Researcher: The target is large ribosomal subunit protein bL21: MYAVIQSGGKQHRVVEGETLKVELLKAETGSTITFDDVLMVVSGESVQIGAPVVAGAKVTAEVVGHGRHDKIRIIKMRRRKHYRKQQGHRQWFTELKITGISG

The starting design is an 82-residue minibinder: DEEEDELILRLLRIHLDYARDGGKEDPKDFLRKFKRLAREFGEEEHLRLAREIGKAIFSKLGARRELREFIDFIREELRKVQ

Computed backbone of the complex, before any changes:
């Protein structure tokens, strides 16, 4: 069973018990948050699709913590690629543990 | 499985774009886009997944003709890989 939620303008596939990194949220570590923006819920052969949100569907998660992504450098292996050198940009994230999918 | 995730999100994106535009696109255009995507991923597991997602979407749209055509299309694609 899994769902697709929308957070921070991005869609995330989630499974109960899985951890997930999303854009930084204003939530304290250890608190529980609820996502109402559930776009799809899949259970076995049953698929619920929203228009765009599945009515009554919710995903609950516990805030594991907050952090910053490591700097990514591996894409520079192609030396002929046009490359705009920018300052190291690390986006902040909130790590969540999915505690339940209701729908 | 990253390929399954990509397929799921791309199929859902086609539907979300339609819903965001207030249902202005023709269901035949959705059918064409879904067929192209399902063929791109072509594996038995992906075709089965696309079938279930497509059934849900076309049923929600009330597009019975497009639903039947999509199911027939997937059935034929599955026969090619089985």
């Amino acid at each position: 069973m899994y769902a697709v939620i929308q957070s921070g303008g991005k869609q995330h596939r989630v499974v109960e018990g899985e951890t997930l990194k999303v854009e930084l949220l204003k939530a304290e570590t250890g608190s529980t948050i609820t996502f109402d923006d559930v776009l799809m819920v899949v259970s076995g052969e049953s698929v619920q699709i929203g228009a765009p949100v599945v009515a009554g569907a919710k995903v609950t998660a516990e805030v594991v913590g907050h952090g910053r992504h490591d700097k990514i450098r591996i894409i520079k292996m192609r030396r002929r690629k046009h490359y705009r050198k920018q300052q190291g940009h690390r986006q902040w994230f909130t790590e969540l543990k999915i505690t339940g999918i209701s729908g | 499985d990253e390929e399954e995730d990509e397929l799921i999100l791309r199929l859902l994106r086609i539907h979300l774009d339609y819903a965001r535009d207030g249902g202005k696109e023709d269901p035949k255009d959705f059918l064409r886009k879904f067929k192209r995507l399902a063929r791109e991923f072509g594996e038995e597991e992906h075709l089965r997944l696309a079938r279930e997602i497509g059934k849900a979407i076309f049923s929600k749209l009330g597009a019975r003709r497009e639903l039947r055509e999509f199911i027939d299309f997937i059935r034929e694609e599955l026969r090619k890989v089985q």

How does it sit on the target?

Modeller: It leans two helices against the target's strands and loops. On binder helix 1, D5 forms a salt bridge with target R13, I8 meets Y2, L9 and L12 cover V4, and L12 and L16 share L39. Binder L16 also reaches P52, while H15 touches I49 and hydrogen-bonds to the G50 backbone. On helix 3, A56, I57 and K60 surround target I49, with A56 also against V47. All structures and binding outcomes here are computed, and none has been measured.

Researcher: Is predicted binding up, down or flat after the binder substitution L49F?

Modeller: Down. Binder L49, on helix 3, only grazes target Y2, and with phenylalanine the complex has no reliable predicted arrangement. The ring may be too bulky there. The starting design remains the baseline, the best design so far.

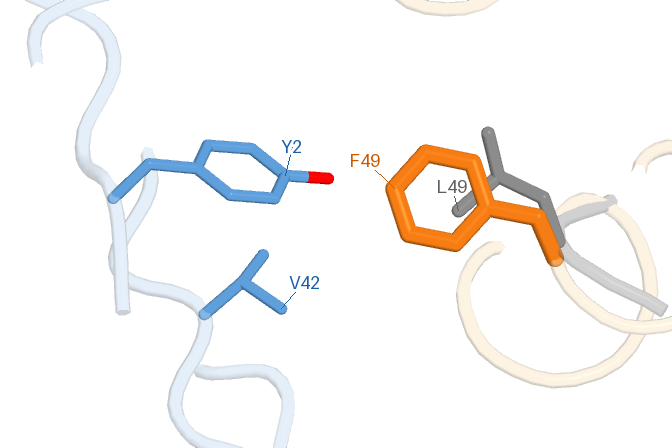
L49F is overlaid on the earlier pose near target Y2 and V42, with the old side chain gray, the new one orange and target residues blue. The close-ups each come from a single predicted structure, whose polar contacts are dashed; the discussion ignores those that don't recur across predictions.

Researcher: Does E52M improve binding?

Modeller: Yes, in the prediction. The helix 3 glutamate hardly reaches target E45 and V47, whereas methionine rests against both. It plausibly helps by removing a negative charge near E45 and giving V47 a nonpolar partner. E52M joins the baseline.

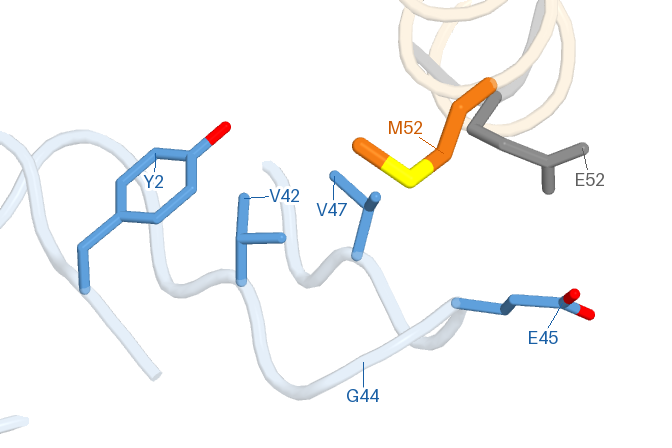
E52M is shown with target Y2, V42, G44, E45 and V47.

Researcher: Could I8F boost affinity?

Modeller: No, predicted affinity falls sharply. I8 on helix 1 lies against target Y2, and the mutant cannot be placed with confidence. An aromatic partner for tyrosine sounds attractive, but this spot may lack room for a rigid ring. I8 stays.

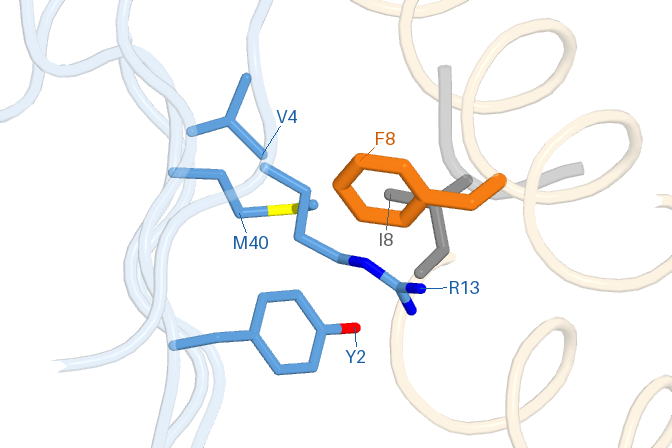
I8F is shown with target Y2, V4, R13 and M40.

Researcher: Is the L9F mutant a stronger binder than the baseline?

Modeller: Yes, it is predicted to be stronger. Leucine on helix 1 contacts target V4, and phenylalanine keeps that while extending across Q11, H12 and R13. The broad ring probably covers this strand surface more fully. Elsewhere, binder I53 picks up target M40 and K60 picks up A51, although M52 loses E45. L9F is carried forward.

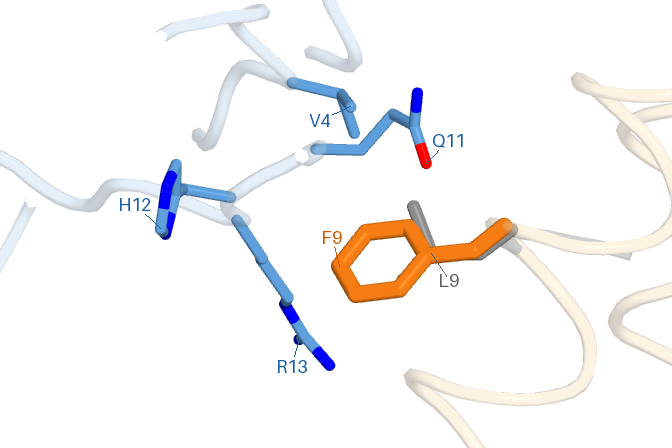
L9F is shown with target V4, Q11, H12 and R13.

Researcher: Should I expect H15Y to boost binding?

Modeller: No, expect little change. Tyrosine preserves the hydrogen bond from helix 1 to the target G50 backbone and adds packing against I49 and G50. Binder M52 regains target E45, but K60 loses I49 and A51, so the changes may cancel. The baseline keeps H15.

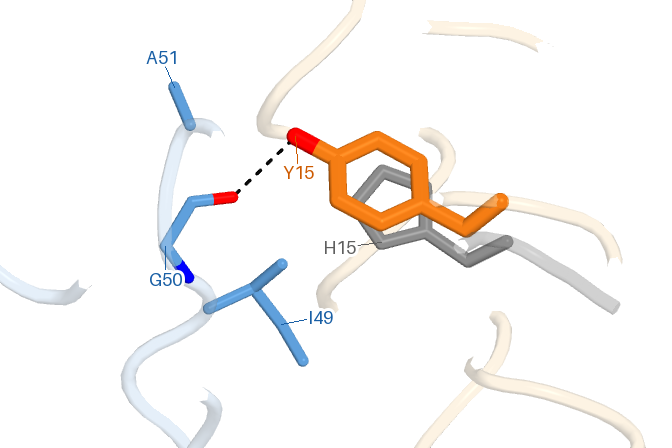
H15Y is shown with target I49, G50 and A51.

Researcher: Does R20E weaken or strengthen binding?

Modeller: Neither, as modelled. The helix 1 arginine just brushes target Q6, and glutamate makes no lasting contact. The position seems too peripheral for this charge reversal to matter, and R20 stays.

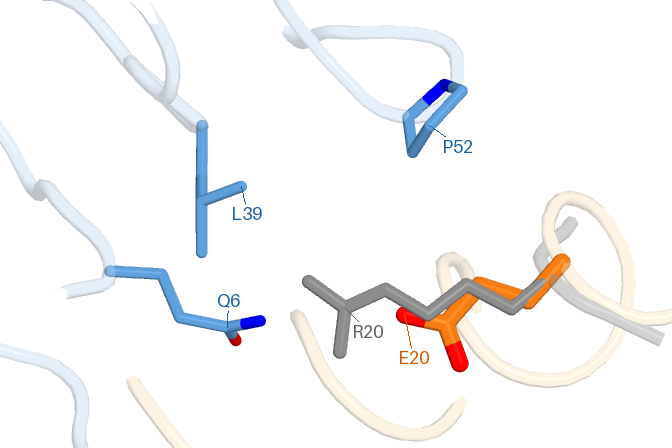
R20E is shown with target Q6, L39 and P52.

Researcher: Up, down or flat after V81L?

Modeller: Predicted binding is flat. Neither valine nor leucine at this helix 4 position holds a contact with the target, so the extra carbon presumably has nothing to cover. The baseline is unchanged.

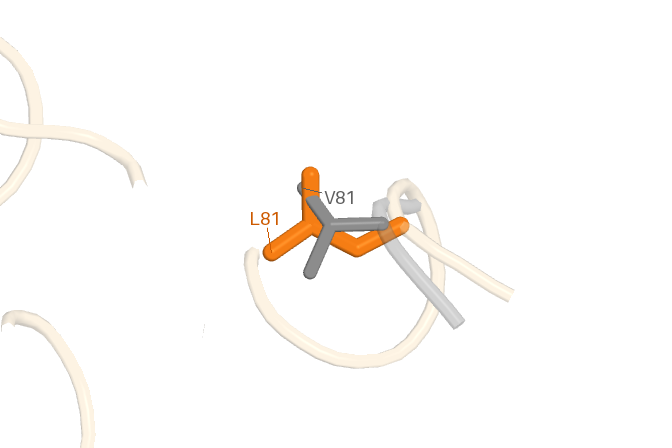
V81L is shown with no target residue close enough to draw.

Researcher: Does A19L improve binding?

Modeller: Yes, by a large predicted margin. Alanine on helix 1 touches target P52, while leucine spans both A51 and P52, and binder M52 recovers its contact with E45. The longer nonpolar side chain likely buries more of this hydrophobic stretch of loop. A19L joins E52M and L9F in the baseline.

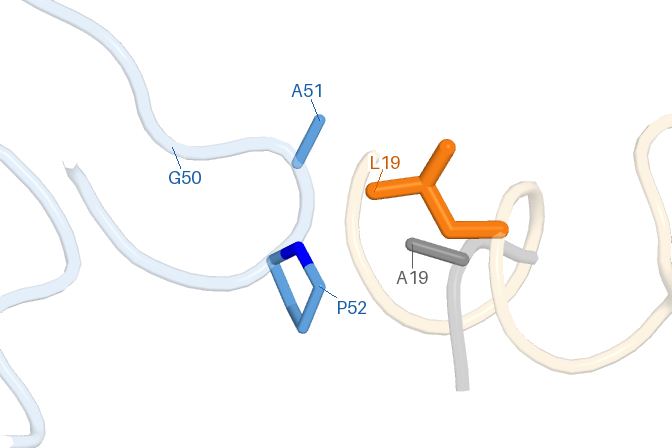
A19L is shown with target G50, A51 and P52.

Researcher: Could R64E boost affinity?

Modeller: No, it is expected to stay level. Position 64 on helix 4 has no stable target contact with either charge, which probably explains the indifference. R64 is retained.

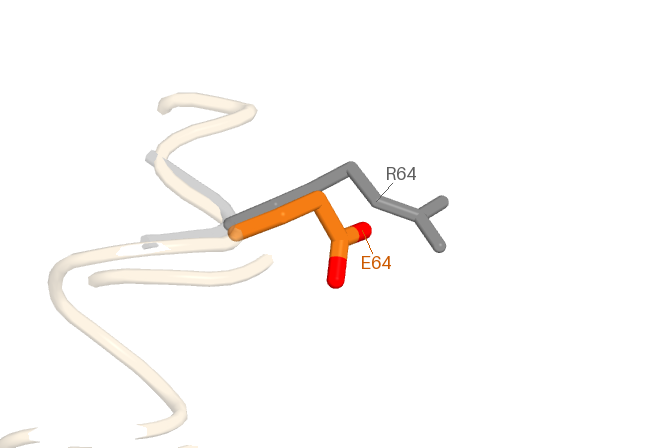
R64E is shown with no target residue within drawing range.

Researcher: Is the I57W mutant stronger than the baseline?

Modeller: No, it is predicted to be far weaker. Both side chains reach target I49 from helix 3. With tryptophan, though, binder A56 loses I49 and K60 loses A51, even as H15 gains I49. The large ring may disturb the fit of its neighbors. I57 stays.

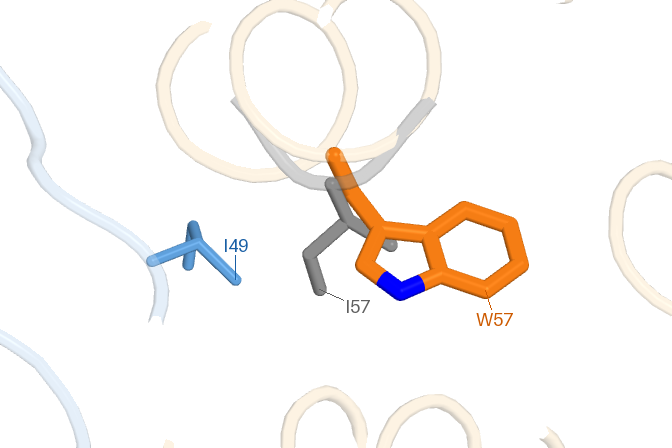
I57W is shown with target I49.

Researcher: Should I expect a boost from L67K?

Modeller: No, expect about the same binding. This trades a nonpolar side chain on helix 4 for a charged one, but neither engages the target consistently. The substitution is not kept.

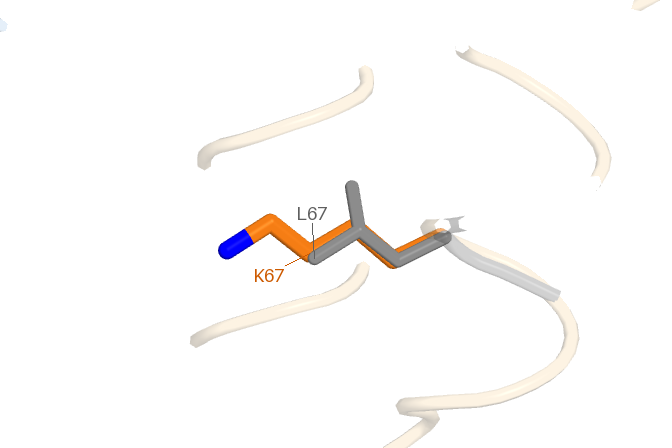
L67K is shown with no target residue near enough to include.

Researcher: Does A56M weaken or strengthen binding?

Modeller: It greatly weakens predicted binding. Methionine on helix 3 touches target V47 and I49 just as alanine does, but binder M52 loses E45 and K60 loses I49. Alanine probably fills the available space already, so a longer side chain could wedge the helix away. A56 stays.

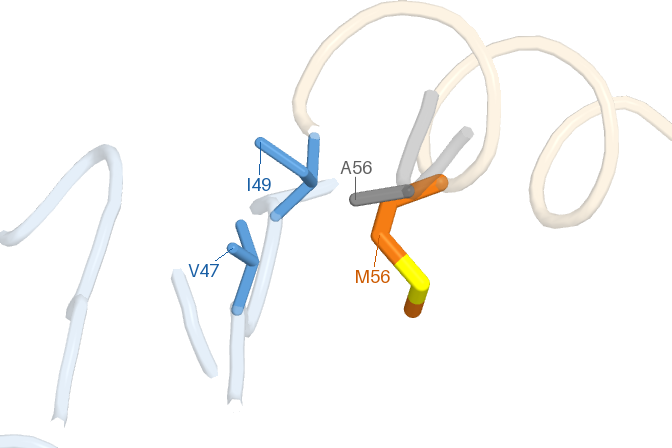
A56M is shown with target V47 and I49.

Researcher: With L19 now in the baseline, is binding up, down or flat after H15Y?

Modeller: Flat again in the prediction. Tyrosine retains histidine's hydrogen bond to target G50 and adds contact with I49 and G50, while binder K60 lets go of A51. The added packing seems to bring no net benefit, so H15 remains.

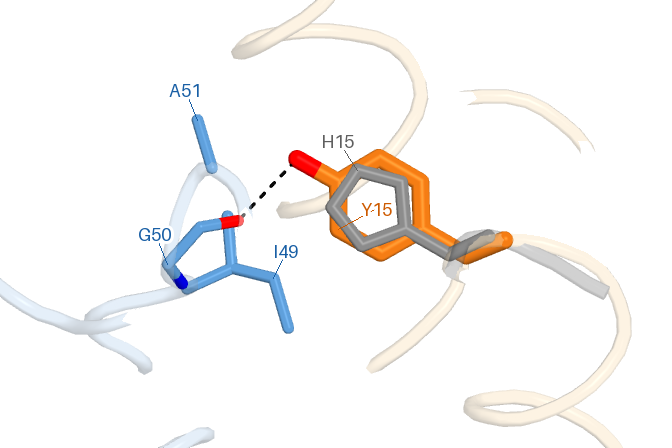
H15Y is shown beside target I49, G50 and A51.

Researcher: Does H15L improve binding?

Modeller: No, it is modelled as roughly neutral. Leucine gives up the hydrogen bond and only skims target I49 and G50, and binder K60 loses I49. That suggests the hydrogen bond is dispensable. The baseline stands.

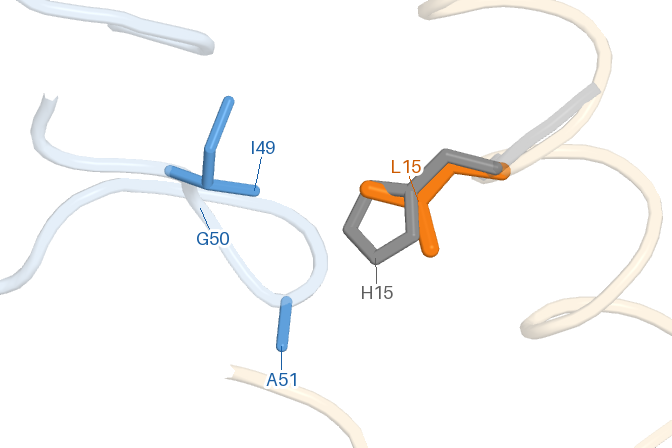
H15L is shown with target I49, G50 and A51.

Researcher: Could F9A boost affinity?

Modeller: No, it lowers predicted affinity. Phenylalanine covers target V4, Q11, H12 and R13, whereas alanine scarcely reaches Q11. Binder H15 also loses its bond to G50, and M52 its contact with E45. With both leucine and alanine behind phenylalanine, broad coverage appears to matter here. F9 stays.

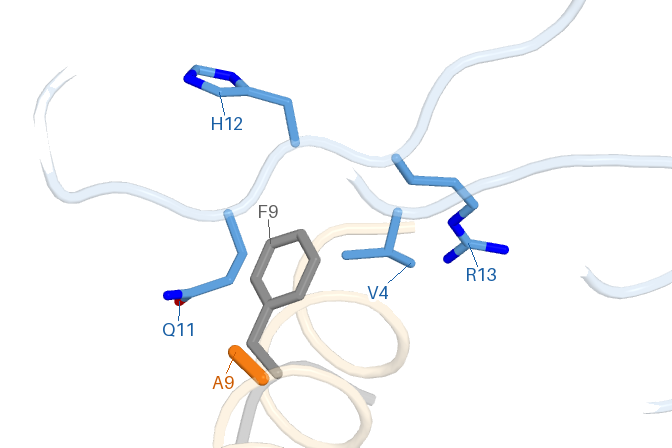
F9A is shown with target V4, Q11, H12 and R13.

Researcher: Is the H15T mutant stronger than the baseline?

Modeller: No, it is predicted to be much weaker. Threonine loses the bond to target G50 and makes only glancing contact with I49. Binder I8 comes off Y2 and L19 comes off A51 and P52, while binder L12, L16 and L49 gain target L39, G50 and M40, respectively. The missing hydrogen bond is an unlikely sole cause, since leucine lacks it too. Threonine is short, branches near the backbone and is less suited to helices, so it may shift how helix 1 sits. H15 is kept.

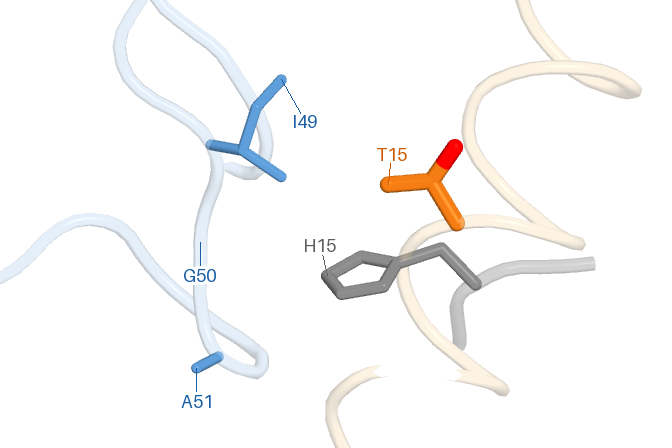
H15T is shown with target I49, G50 and A51.

Researcher: Which design ranks best overall?

Modeller: The one combining L9F, A19L and E52M, which has a confidently modelled interface and is predicted to bind far better than the start. Its sequence is: DEEEDELIFRLLRIHLDYLRDGGKEDPKDFLRKFKRLAREFGEEEHLRLARMIGKAIFSKLGARRELREFIDFIREELRKVQ

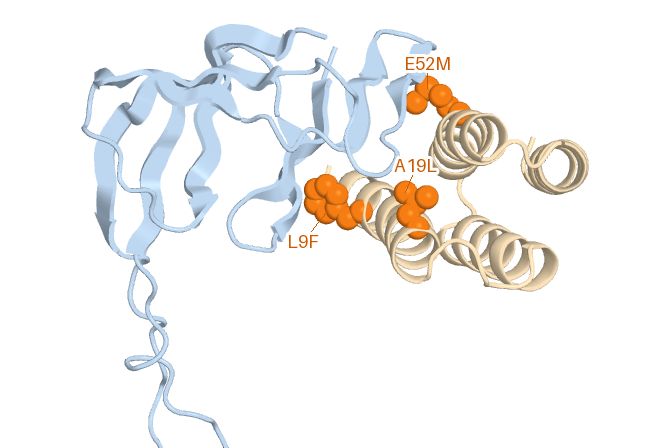
The whole final complex is shown with the target pale blue, the binder pale orange and the side chains changed by L9F, A19L and E52M as orange spheres.

Researcher: What does this target want from a binder?

Modeller: The predictions favor a mostly nonpolar face across two helices, with each side chain sized to its site. On binder helix 1, that means isoleucine at 8 against target Y2, phenylalanine at 9 across V4 and Q11 through R13, and leucine at 19 over A51 and P52. Binder L12 also meets V4 and M40, L16 meets P52, and E4 and D5 form salt bridges with R13, though no mutant tests those positions. Position 15 accepts histidine, tyrosine or leucine.

On helix 3, they favor methionine at 52 against target E45 and V47, with a small alanine at 56 and isoleucine at 57 beside target I49. Binder I53 adds contact with M40, and K60 with I49 and A51.

They disfavor phenylalanine at binder positions 8 and 49, methionine at 56 and tryptophan at 57, all probably too bulky, along with alanine at 9 and threonine at 15. The substitutions at 20, 64, 67 and 81, on the rim or away from the target, leave predicted binding about where it is.